# Mutating a nanobody against ribosomal protein uL1

Target, large ribosomal subunit protein uL1 of Methanobrevibacter smithii: MTQEVLEAVKEAKEQSKPRNFTQSVDMIVNIRDLDVKKPENRFNEEVTLPNGRGKEVKIGVIADGELIVQAKDAGVALVINKADLEELGKDRKAAKKAANSVDFFIAQADMMPLVGRFLGPILGPRNKMPKPVPASIKLDPLLERLQSTVKVGIKQQPAIQIIVGSQDMSDEDLAENIETVLTVLDRHLDKGRNQIKSMFIKTTMGPIVRVI

Starting nanobody: EVQLVESGGGLVQPGGSLRLSCAASGFPFEYSVISWVRQAPGKGLEWIGRINLVGRARYNPSLKSLVTISRDNSKNTLYLQMNSLRAEDTATYYCAKGRKGDPGASNKIGRLAYWGQGTTVTVSS

Structure prediction before any mutation:
Amino acid sequence: MTQEVLEAVKEAKEQSKPRNFTQSVDMIVNIRDLDVKKPENRFNEEVTLPNGRGKEVKIGVIADGELIVQAKDAGVALVINKADLEELGKDRKAAKKAANSVDFFIAQADMMPLVGRFLGPILGPRNKMPKPVPASIKLDPLLERLQSTVKVGIKQQPAIQIIVGSQDMSDEDLAENIETVLTVLDRHLDKGRNQIKSMFIKTTMGPIVRVI
Amino acid sequence: EVQLVESGGGLVQPGGSLRLSCAASGFPFEYSVISWVRQAPGKGLEWIGRINLVGRARYNPSLKSLVTISRDNSKNTLYLQMNSLRAEDTATYYCAKGRKGDPGASNKIGRLAYWGQGTTVTVSS
Repeated sequence: MTQEVLEAVKEAKEQSKPRNFTQSVDMIVNIRDLDVKKPENRFNEEVTLPNGRGKEVKIGVIADGELIVQAKDAGVALVINKADLEELGKDRKAAKKAANSVDFFIAQADMMPLVGRFLGPILGPRNKMPKPVPASIKLDPLLERLQSTVKVGIKQQPAIQIIVGSQDMSDEDLAENIETVLTVLDRHLDKGRNQIKSMFIKTTMGPIVRVI
Repeated sequence: EVQLVESGGGLVQPGGSLRLSCAASGFPFEYSVISWVRQAPGKGLEWIGRINLVGRARYNPSLKSLVTISRDNSKNTLYLQMNSLRAEDTATYYCAKGRKGDPGASNKIGRLAYWGQGTTVTVSS
């Protein structure tokens, strides 16, 4: 499997046309014999990629008090206090713009009911519901961990598409990240990797390359 | 404040061994990919290798047989073990890392943003 993944990574990069930006590298996995209507077959796991994502991850922080000060000091992509949250609840276009501007949200745990109320309809379908954190957390370690983190999960379709790195990363680093994701899938599938119907690798704008 | 402080350099005879340390502070070490780089007198920078978040190292192919990189997350310390040292290994040795969110920078000297002051290794009879 590792050699087949490595060859597919090389091919996906070779088939990608030059762009004026660095493209992500994605893996797409389709799963057989999985009834996604059963709750036990759905999951969402944060997975740390051993070689990172190769691109800065944009993080939004929904907080007040000390945590919002930490977020501003860290220079996160988006900071939302309680008043901002209420305003976003009244403006669907602004809420969609905010949701699309970041890759992950973190929210102070005691604000999660308000997040659900005001942003739930926007963030839920986008798989961007915030990670709740205590108001007392030191934010910098979490922000750094998220720079190497992807969400791997099954919700409404027996398929995943996830970022496993960027075009600038070595083929070997990308292959190691991909195998890490496959190991996570193996733990969540009753028959493990035998339930993989097909697997593809591509750059963001490039054609798919079949692995399985 | 990101700080990287190298130590363990000194004079060593040809054929000898030396272990360098890089003490890290001011950032979440366990979630950072960190590199070793060296500069021989009058020469350019040479990438030695890097270690990823799960402790797997990759090395410059020309140095692979001579060096081992390891990390101890409980001590926020990166190590470079060097064996069978030669006169051409005389250099200042640095640990370095990329910016927040750019762990891939560890393979590219030009993208390494934070550097220690270095520790000098002299290999001489």

The target site combines loops around Pro50 and Asp168 with helical stretches from Pro141 to Ser148 and Glu172 to Glu176. The binder's CDR1 loop rests against target Glu144, CDR2 covers target Pro50 and forms salt bridges to Asp173 and Glu176, and CDR3 reaches target Gly52, Asp168 and Asp173. Numbering is sequential along each chain and follows no antibody scheme. The structures and binding effects, however plausible, are computed rather than measured.

## Round 1: Lys100Pro and Gly101Ser

Against the starting design, Lys100Pro with Gly101Ser is predicted to make a poorer binder. Both CDR3 positions originally only graze the target, whereas Pro100 packs against target Glu144 and Ser101 against Glu56. These gains do not explain the decline, and the starting design remains the current lead.

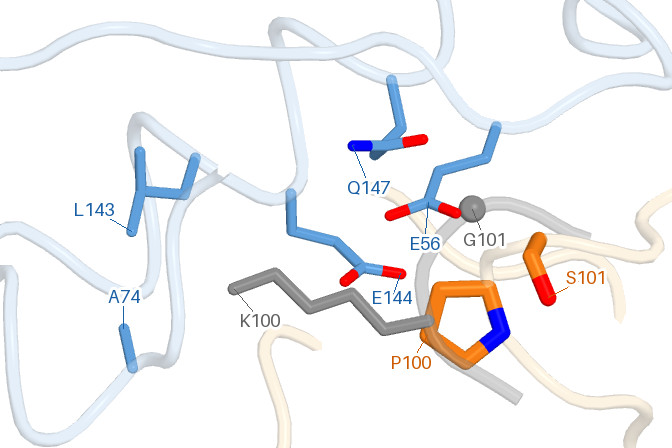
Lys100Pro and Gly101Ser, with old side chains in gray, new ones in orange, and target Glu56, Glu144 and Gln147 in blue. These views use one predicted model apiece and draw its polar contacts as dashes; a bond that most other predictions lack is treated as absent in the text.

## Round 2: Pro28Thr and Ala105Leu

Our model estimates that Pro28Thr with Ala105Leu greatly boosts binding. Pro28 only rests on target Pro141 and Glu144, while threonine, with the hydroxyl and backbone NH that proline lacks, hydrogen-bonds to Glu144 through side chain and backbone. Ala105 has no stable partner, but the longer leucine reaches target Gly54, Asp168 and Met169. Either mutation could drive the gain, and both are carried forward.

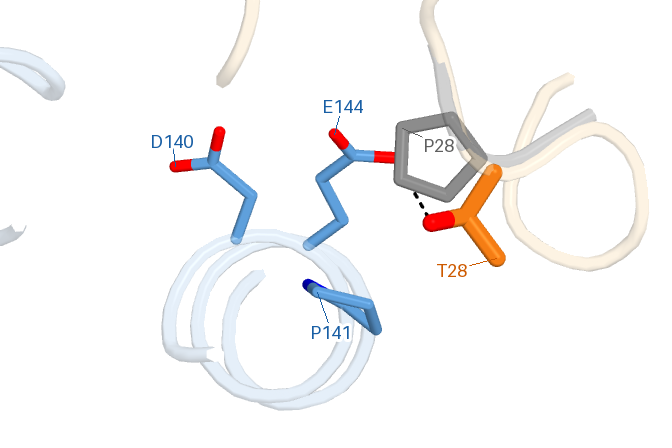
Pro28Thr beside target Asp140, Pro141 and Glu144.

## Round 3: Gly101Ser and Asn107Tyr

With Gly101Ser and Asn107Tyr, predicted binding deteriorates versus the current lead. Tyr107 touches target Ser170 where asparagine was disengaged, but Ser101 trades glycine's backbone hydrogen bonds with target Lys55 and Glu56 for packing against Glu56. Binder Leu105 also leaves target Met169. The losses may outweigh the gains, and neither mutation is kept.

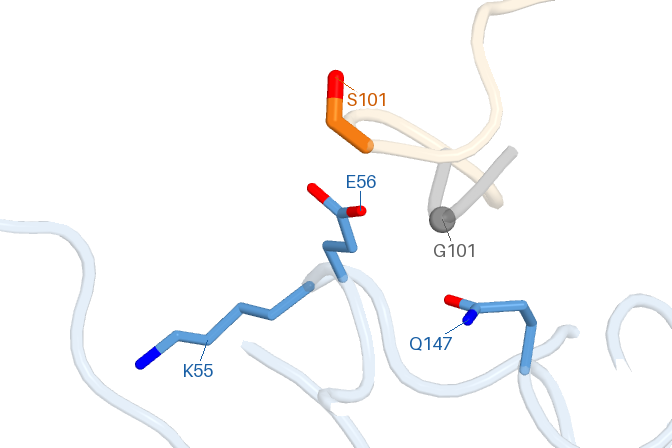
Gly101Ser beside target Lys55, Glu56 and Gln147.

## Round 4: Lys100Pro and Gly101Ser

Modelled on the current lead, Lys100Pro with Gly101Ser seems to diminish affinity. Proline loses lysine's hydrogen bond to the backbone of target Ala74 and most of its contact with Gln147. Ser101 keeps the backbone bond to target Lys55 but only packs against Glu56. Proline may also restrict the loop, although its effect is not isolated. The pair is dropped.

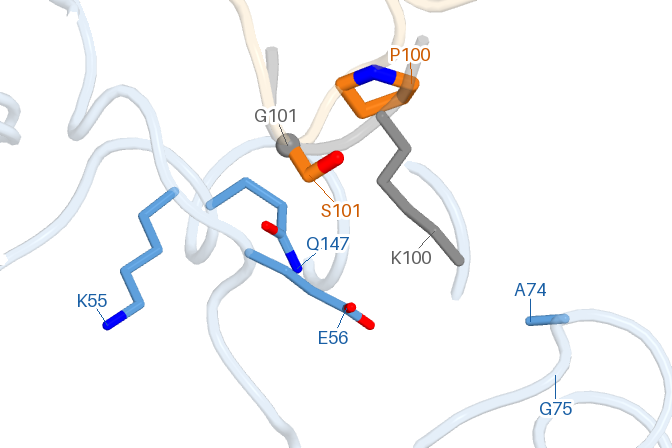
Lys100Pro and Gly101Ser near target Lys55, Glu56, Ala74 and Gln147.

## Round 5: Thr28Pro, Arg56Gly, Pro103Gln and Leu105Ala

For Thr28Pro, Arg56Gly, Pro103Gln and Leu105Ala together, the prediction is likely worse binding. The reversions remove the hydrogen bonds to target Glu144 and leucine's packing, while Gly56 gives up the salt bridge to target Glu176. A new hydrogen bond from Gln103 to target Ser148 apparently cannot compensate, and the current lead stands.

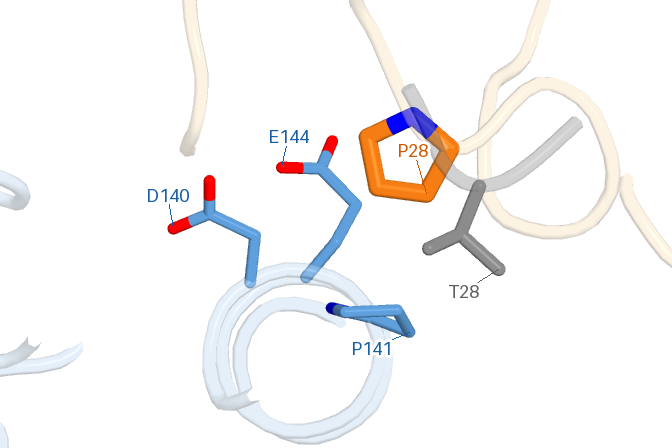
Thr28Pro beside target Asp140, Pro141 and Glu144.

## Round 6: Gly101Lys and Gly104Tyr

The computed binding of the Gly101Lys and Gly104Tyr variant roughly parallels that of the current lead. Lys101 forms a salt bridge with target Glu56, and Tyr104 lies against target Gly54 and Met169 while hydrogen-bonding to Ser170 and Asp173. The glycines' backbone bonds to target Asn51, Lys55 and Glu56 disappear, suggesting an even exchange. Neither mutation is retained.

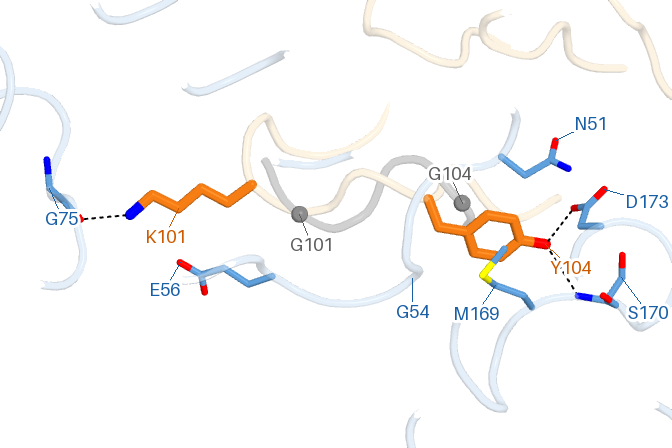
Gly101Lys and Gly104Tyr among target Asn51, Glu56, Met169, Ser170 and Asp173.

## Round 7: Arg56Asn and Asn107Tyr

Against the current lead, Arg56Asn with Asn107Tyr is predicted to make a slightly better binder. In CDR2, Asn56 replaces the salt bridge to target Glu176 with a hydrogen bond. In CDR3, previously idle position 107 now packs against target Ser170 and hydrogen-bonds to the backbone of Asp168 and Ser170, a plausible use of tyrosine's reach and hydroxyl. Both mutations join the current lead.

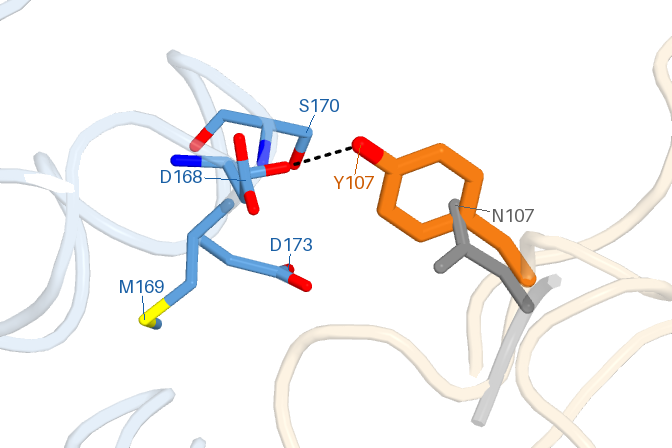
Asn107Tyr beside target Asp168, Met169, Ser170 and Asp173.

## Round 8: Val33Ile and Lys108Arg

Our model estimates that Val33Ile with Lys108Arg hardly changes binding. Isoleucine's extra carbon reaches target Asn51, which valine does not steadily touch. Arg108, however, loses lysine's hydrogen bond to the backbone of target Asp168. These small effects may cancel, and the pair is set aside.

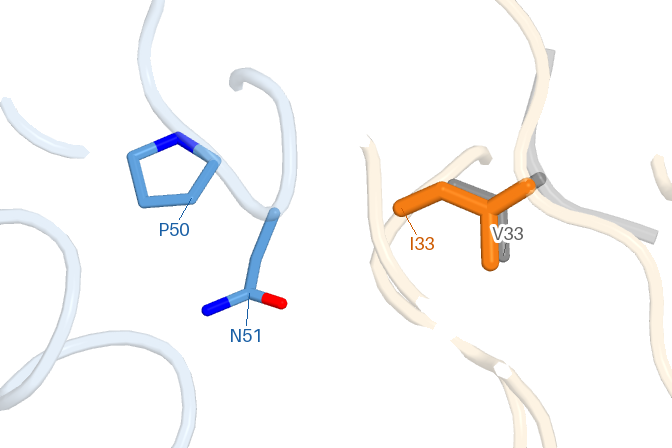
Val33Ile beside target Pro50 and Asn51.

## Round 9: Gly101Ser and Lys108Arg

With Gly101Ser and Lys108Arg, predicted binding holds about steady. Ser101 shifts its backbone bonding from target Gly54 and Lys55 to Glu56, and Arg108 keeps the bond to target Asp168 while adding packing. Binder Gly104 loses its backbone bond to target Asn51, possibly offsetting any gain. The current lead is unchanged.

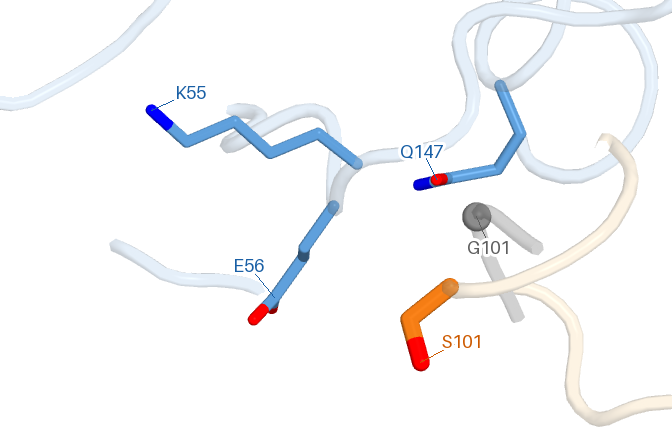
Gly101Ser near target Lys55, Glu56 and Gln147.

## Round 10: Val33Ile, Gly101Ser, Pro103Asn and Lys108Arg

Combining Val33Ile, Gly101Ser, Pro103Asn and Lys108Arg seems to enhance modelled affinity. The amide of Asn103 hydrogen-bonds to target Ser148, which proline only brushes. Ile33, Ser101 and Arg108 add packing against target Asn51, Glu56 and Asp168, respectively. Asn103 is the only addition to the neutral pairs of rounds 8 and 9, but the benefit may depend on the combination. All four are carried forward.

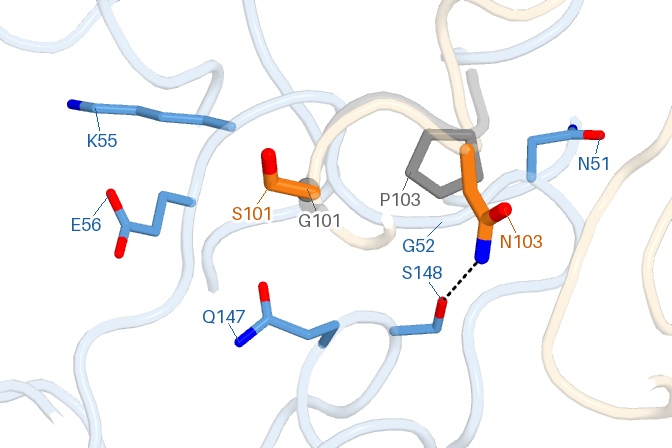
Gly101Ser and Pro103Asn among target Asn51, Lys55, Glu56 and Ser148.

## Round 11: Asn52Met and Leu105Tyr

For Asn52Met with Leu105Tyr, the prediction is likely much worse binding. The variant cannot be placed reliably on the target, so its contacts are unknown. Methionine lacks the amide with which Asn52 can bond to target Asn51 and Glu176, and tyrosine may crowd leucine's place beside target Gly54 and Met169. Both are discarded.

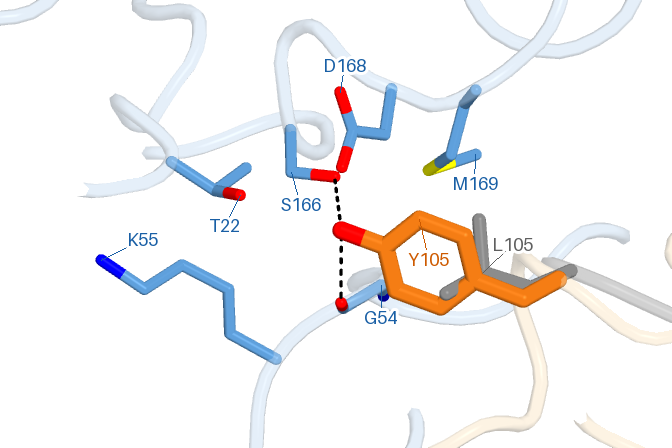
Leu105Tyr with target Gly54, Lys55, Asp168 and Met169.

## Round 12: Tyr31Trp and Ser101Gln

The Tyr31Trp and Ser101Gln variant approximately matches the current lead in predicted binding. The larger ring of Trp31 keeps target Glu144 and Arg145 and adds Thr48. Gln101 still lies against target Glu56 but loses the backbone bond to Lys55, and binder Asn103 releases target Ser148. The extra bulk appears merely tolerated, and neither mutation is kept.

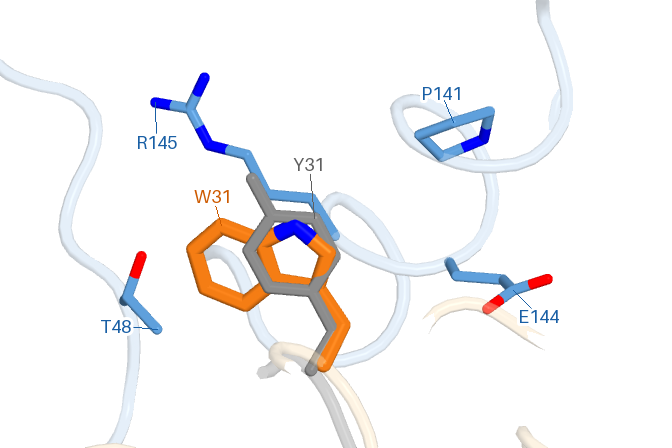
Tyr31Trp among target Thr48, Pro141, Glu144 and Arg145.

## Round 13: Leu53Phe and Leu105Lys

Against the current lead, Leu53Phe with Leu105Lys is predicted to make a far poorer binder. Phe53 keeps leucine's hold on target Pro50 and adds Thr48 and Ser148. Lys105 abandons target Met169 and forms a salt bridge with Asp168, while binder Arg111 loses its own bridge there. Lysine may therefore sacrifice nonpolar packing just to replace an existing charge pair, though the contacts only partly explain so large a drop. The pair is rejected.

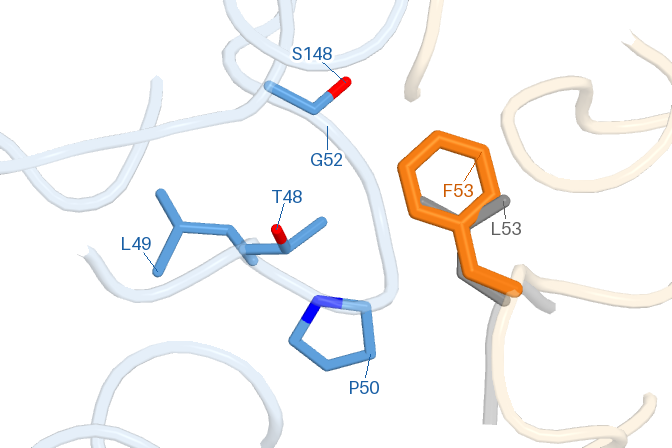
Leu53Phe beside target Thr48, Leu49, Pro50 and Ser148.

## Round 14: Thr28Asn, Arg50Ser, Arg58Lys and Gly104Leu

Our model estimates that Thr28Asn, Arg50Ser, Arg58Lys and Gly104Leu together sharply diminish binding. No dependable bound structure emerges. The original residues hydrogen-bond to target Glu144 and Asn51 and form salt bridges with Asp173 and Glu176, so several anchors may fail at once. No single mutation can be blamed, and none is retained.

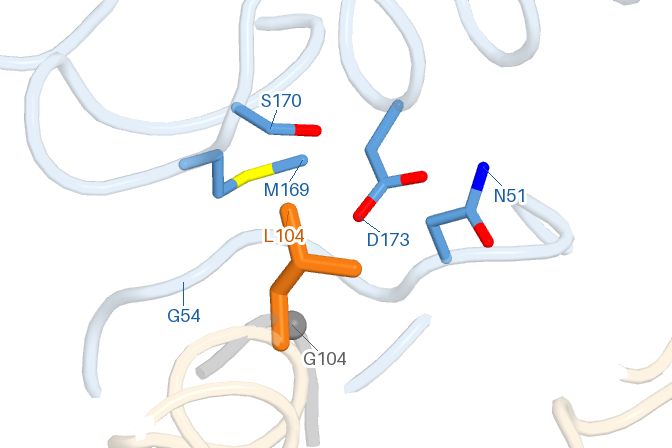
Gly104Leu with target Asn51, Gly54, Met169 and Asp173.

## Round 15: Arg50Lys and Val54Leu

With Arg50Lys and Val54Leu, computed binding stays about level with the current lead. Lys50 loses the hydrogen bond to target Asn51 but preserves the salt bridge to Asp173, suggesting that charge matters most here. Leu54 sits against target Pro50 as valine does. The current lead stands.

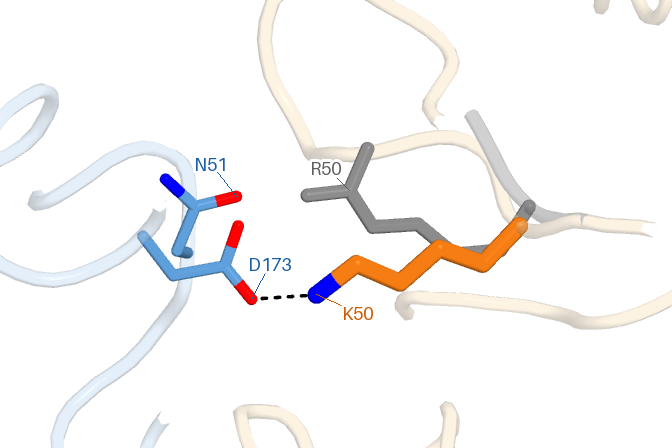
Arg50Lys beside target Asn51 and Asp173.

## Round 16: Arg50Thr and Leu53Trp

Arg50Thr with Leu53Trp seems to lower predicted affinity. Short, neutral Thr50 loses both target Asn51 and Asp173, while Trp53 spreads from target Pro50 onto Thr48 and Leu49. Binder Thr28 also loses its hydrogen bonds to target Glu144. The missing polar contacts plausibly outweigh the added packing, and the pair is dropped.

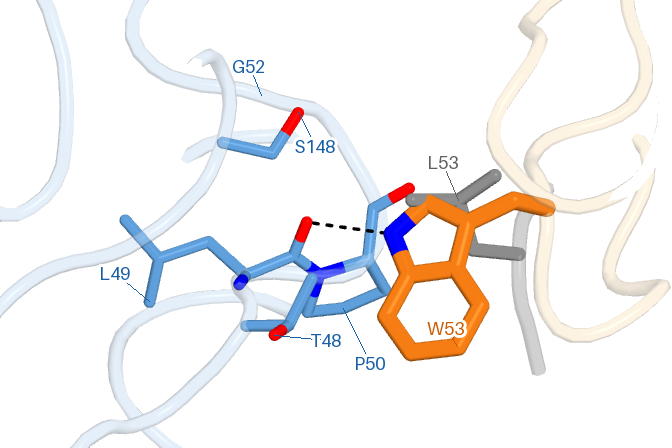
Leu53Trp near target Thr48, Leu49, Pro50 and Ser148.

## Round 17: Leu53Tyr and Lys100Ser

For Leu53Tyr with Lys100Ser, the prediction is likely worse binding. Tyr53 retains target Pro50, adds Thr48 and Leu49, and hydrogen-bonds to Ser148, while Ser100 keeps lysine's contact with target Gln147. As in round 13, binder Tyr31 leaves target Glu144 and binder Asn103 releases target Ser148. The ring may displace its neighbours, or the lost lysine charge may matter. Neither mutation is kept.

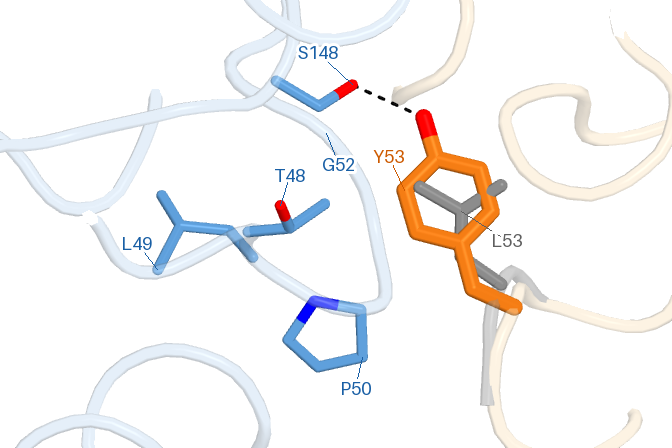
Leu53Tyr among target Thr48, Leu49, Pro50 and Ser148.

## The final design

The best design comes from round 10 and is predicted to bind far better than the start. It carries Pro28Thr, Val33Ile, Arg56Asn, Gly101Ser, Pro103Asn, Ala105Leu, Asn107Tyr and Lys108Arg.

Final sequence: EVQLVESGGGLVQPGGSLRLSCAASGFTFEYSIISWVRQAPGKGLEWIGRINLVGNARYNPSLKSLVTISRDNSKNTLYLQMNSLRAEDTATYYCAKGRKSDNGLSYRIGRLAYWGQGTTVTVSS

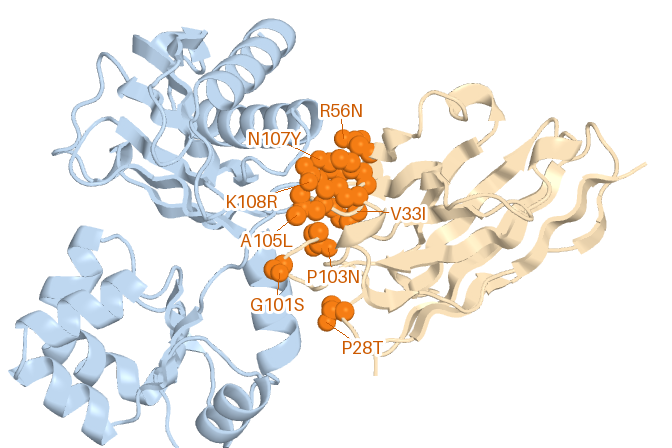
The final complex, with the target in pale blue, the binder in pale orange and side chains that differ from the start as orange spheres.

## What this target wants from a binder

The predictions favor polar partners for the target's acidic residues, supported by aliphatic packing. The largest gain pairs binder Thr28, a hydrogen-bond donor to target Glu144, with binder Leu105 against target Gly54 and Met169. Positive side chains at binder positions 50, 58 and 111 meet target Asp173, Glu176 and Asp168, and either arginine or lysine appears to serve at 50.

Around target Pro50 and Asn51, the favored design uses an amide at binder position 52, aliphatic residues at 33, 53 and 54, and backbone hydrogen bonds from 53 and 104. Hydrogen-bonding side chains at binder positions 56, 103 and 107 accompany smaller gains, while 31, 101 and 108 appear more tolerant.

The predictions disfavor variants that remove the charge at binder position 50, replace Lys100 with proline or serine, put methionine at 52 or an aromatic ring at 53, or exchange Leu105 for alanine, lysine or tyrosine. Each of these comes alongside other mutations, so their individual costs are inferred. Added contacts offer little predicted benefit when established hydrogen bonds or salt bridges are lost in exchange.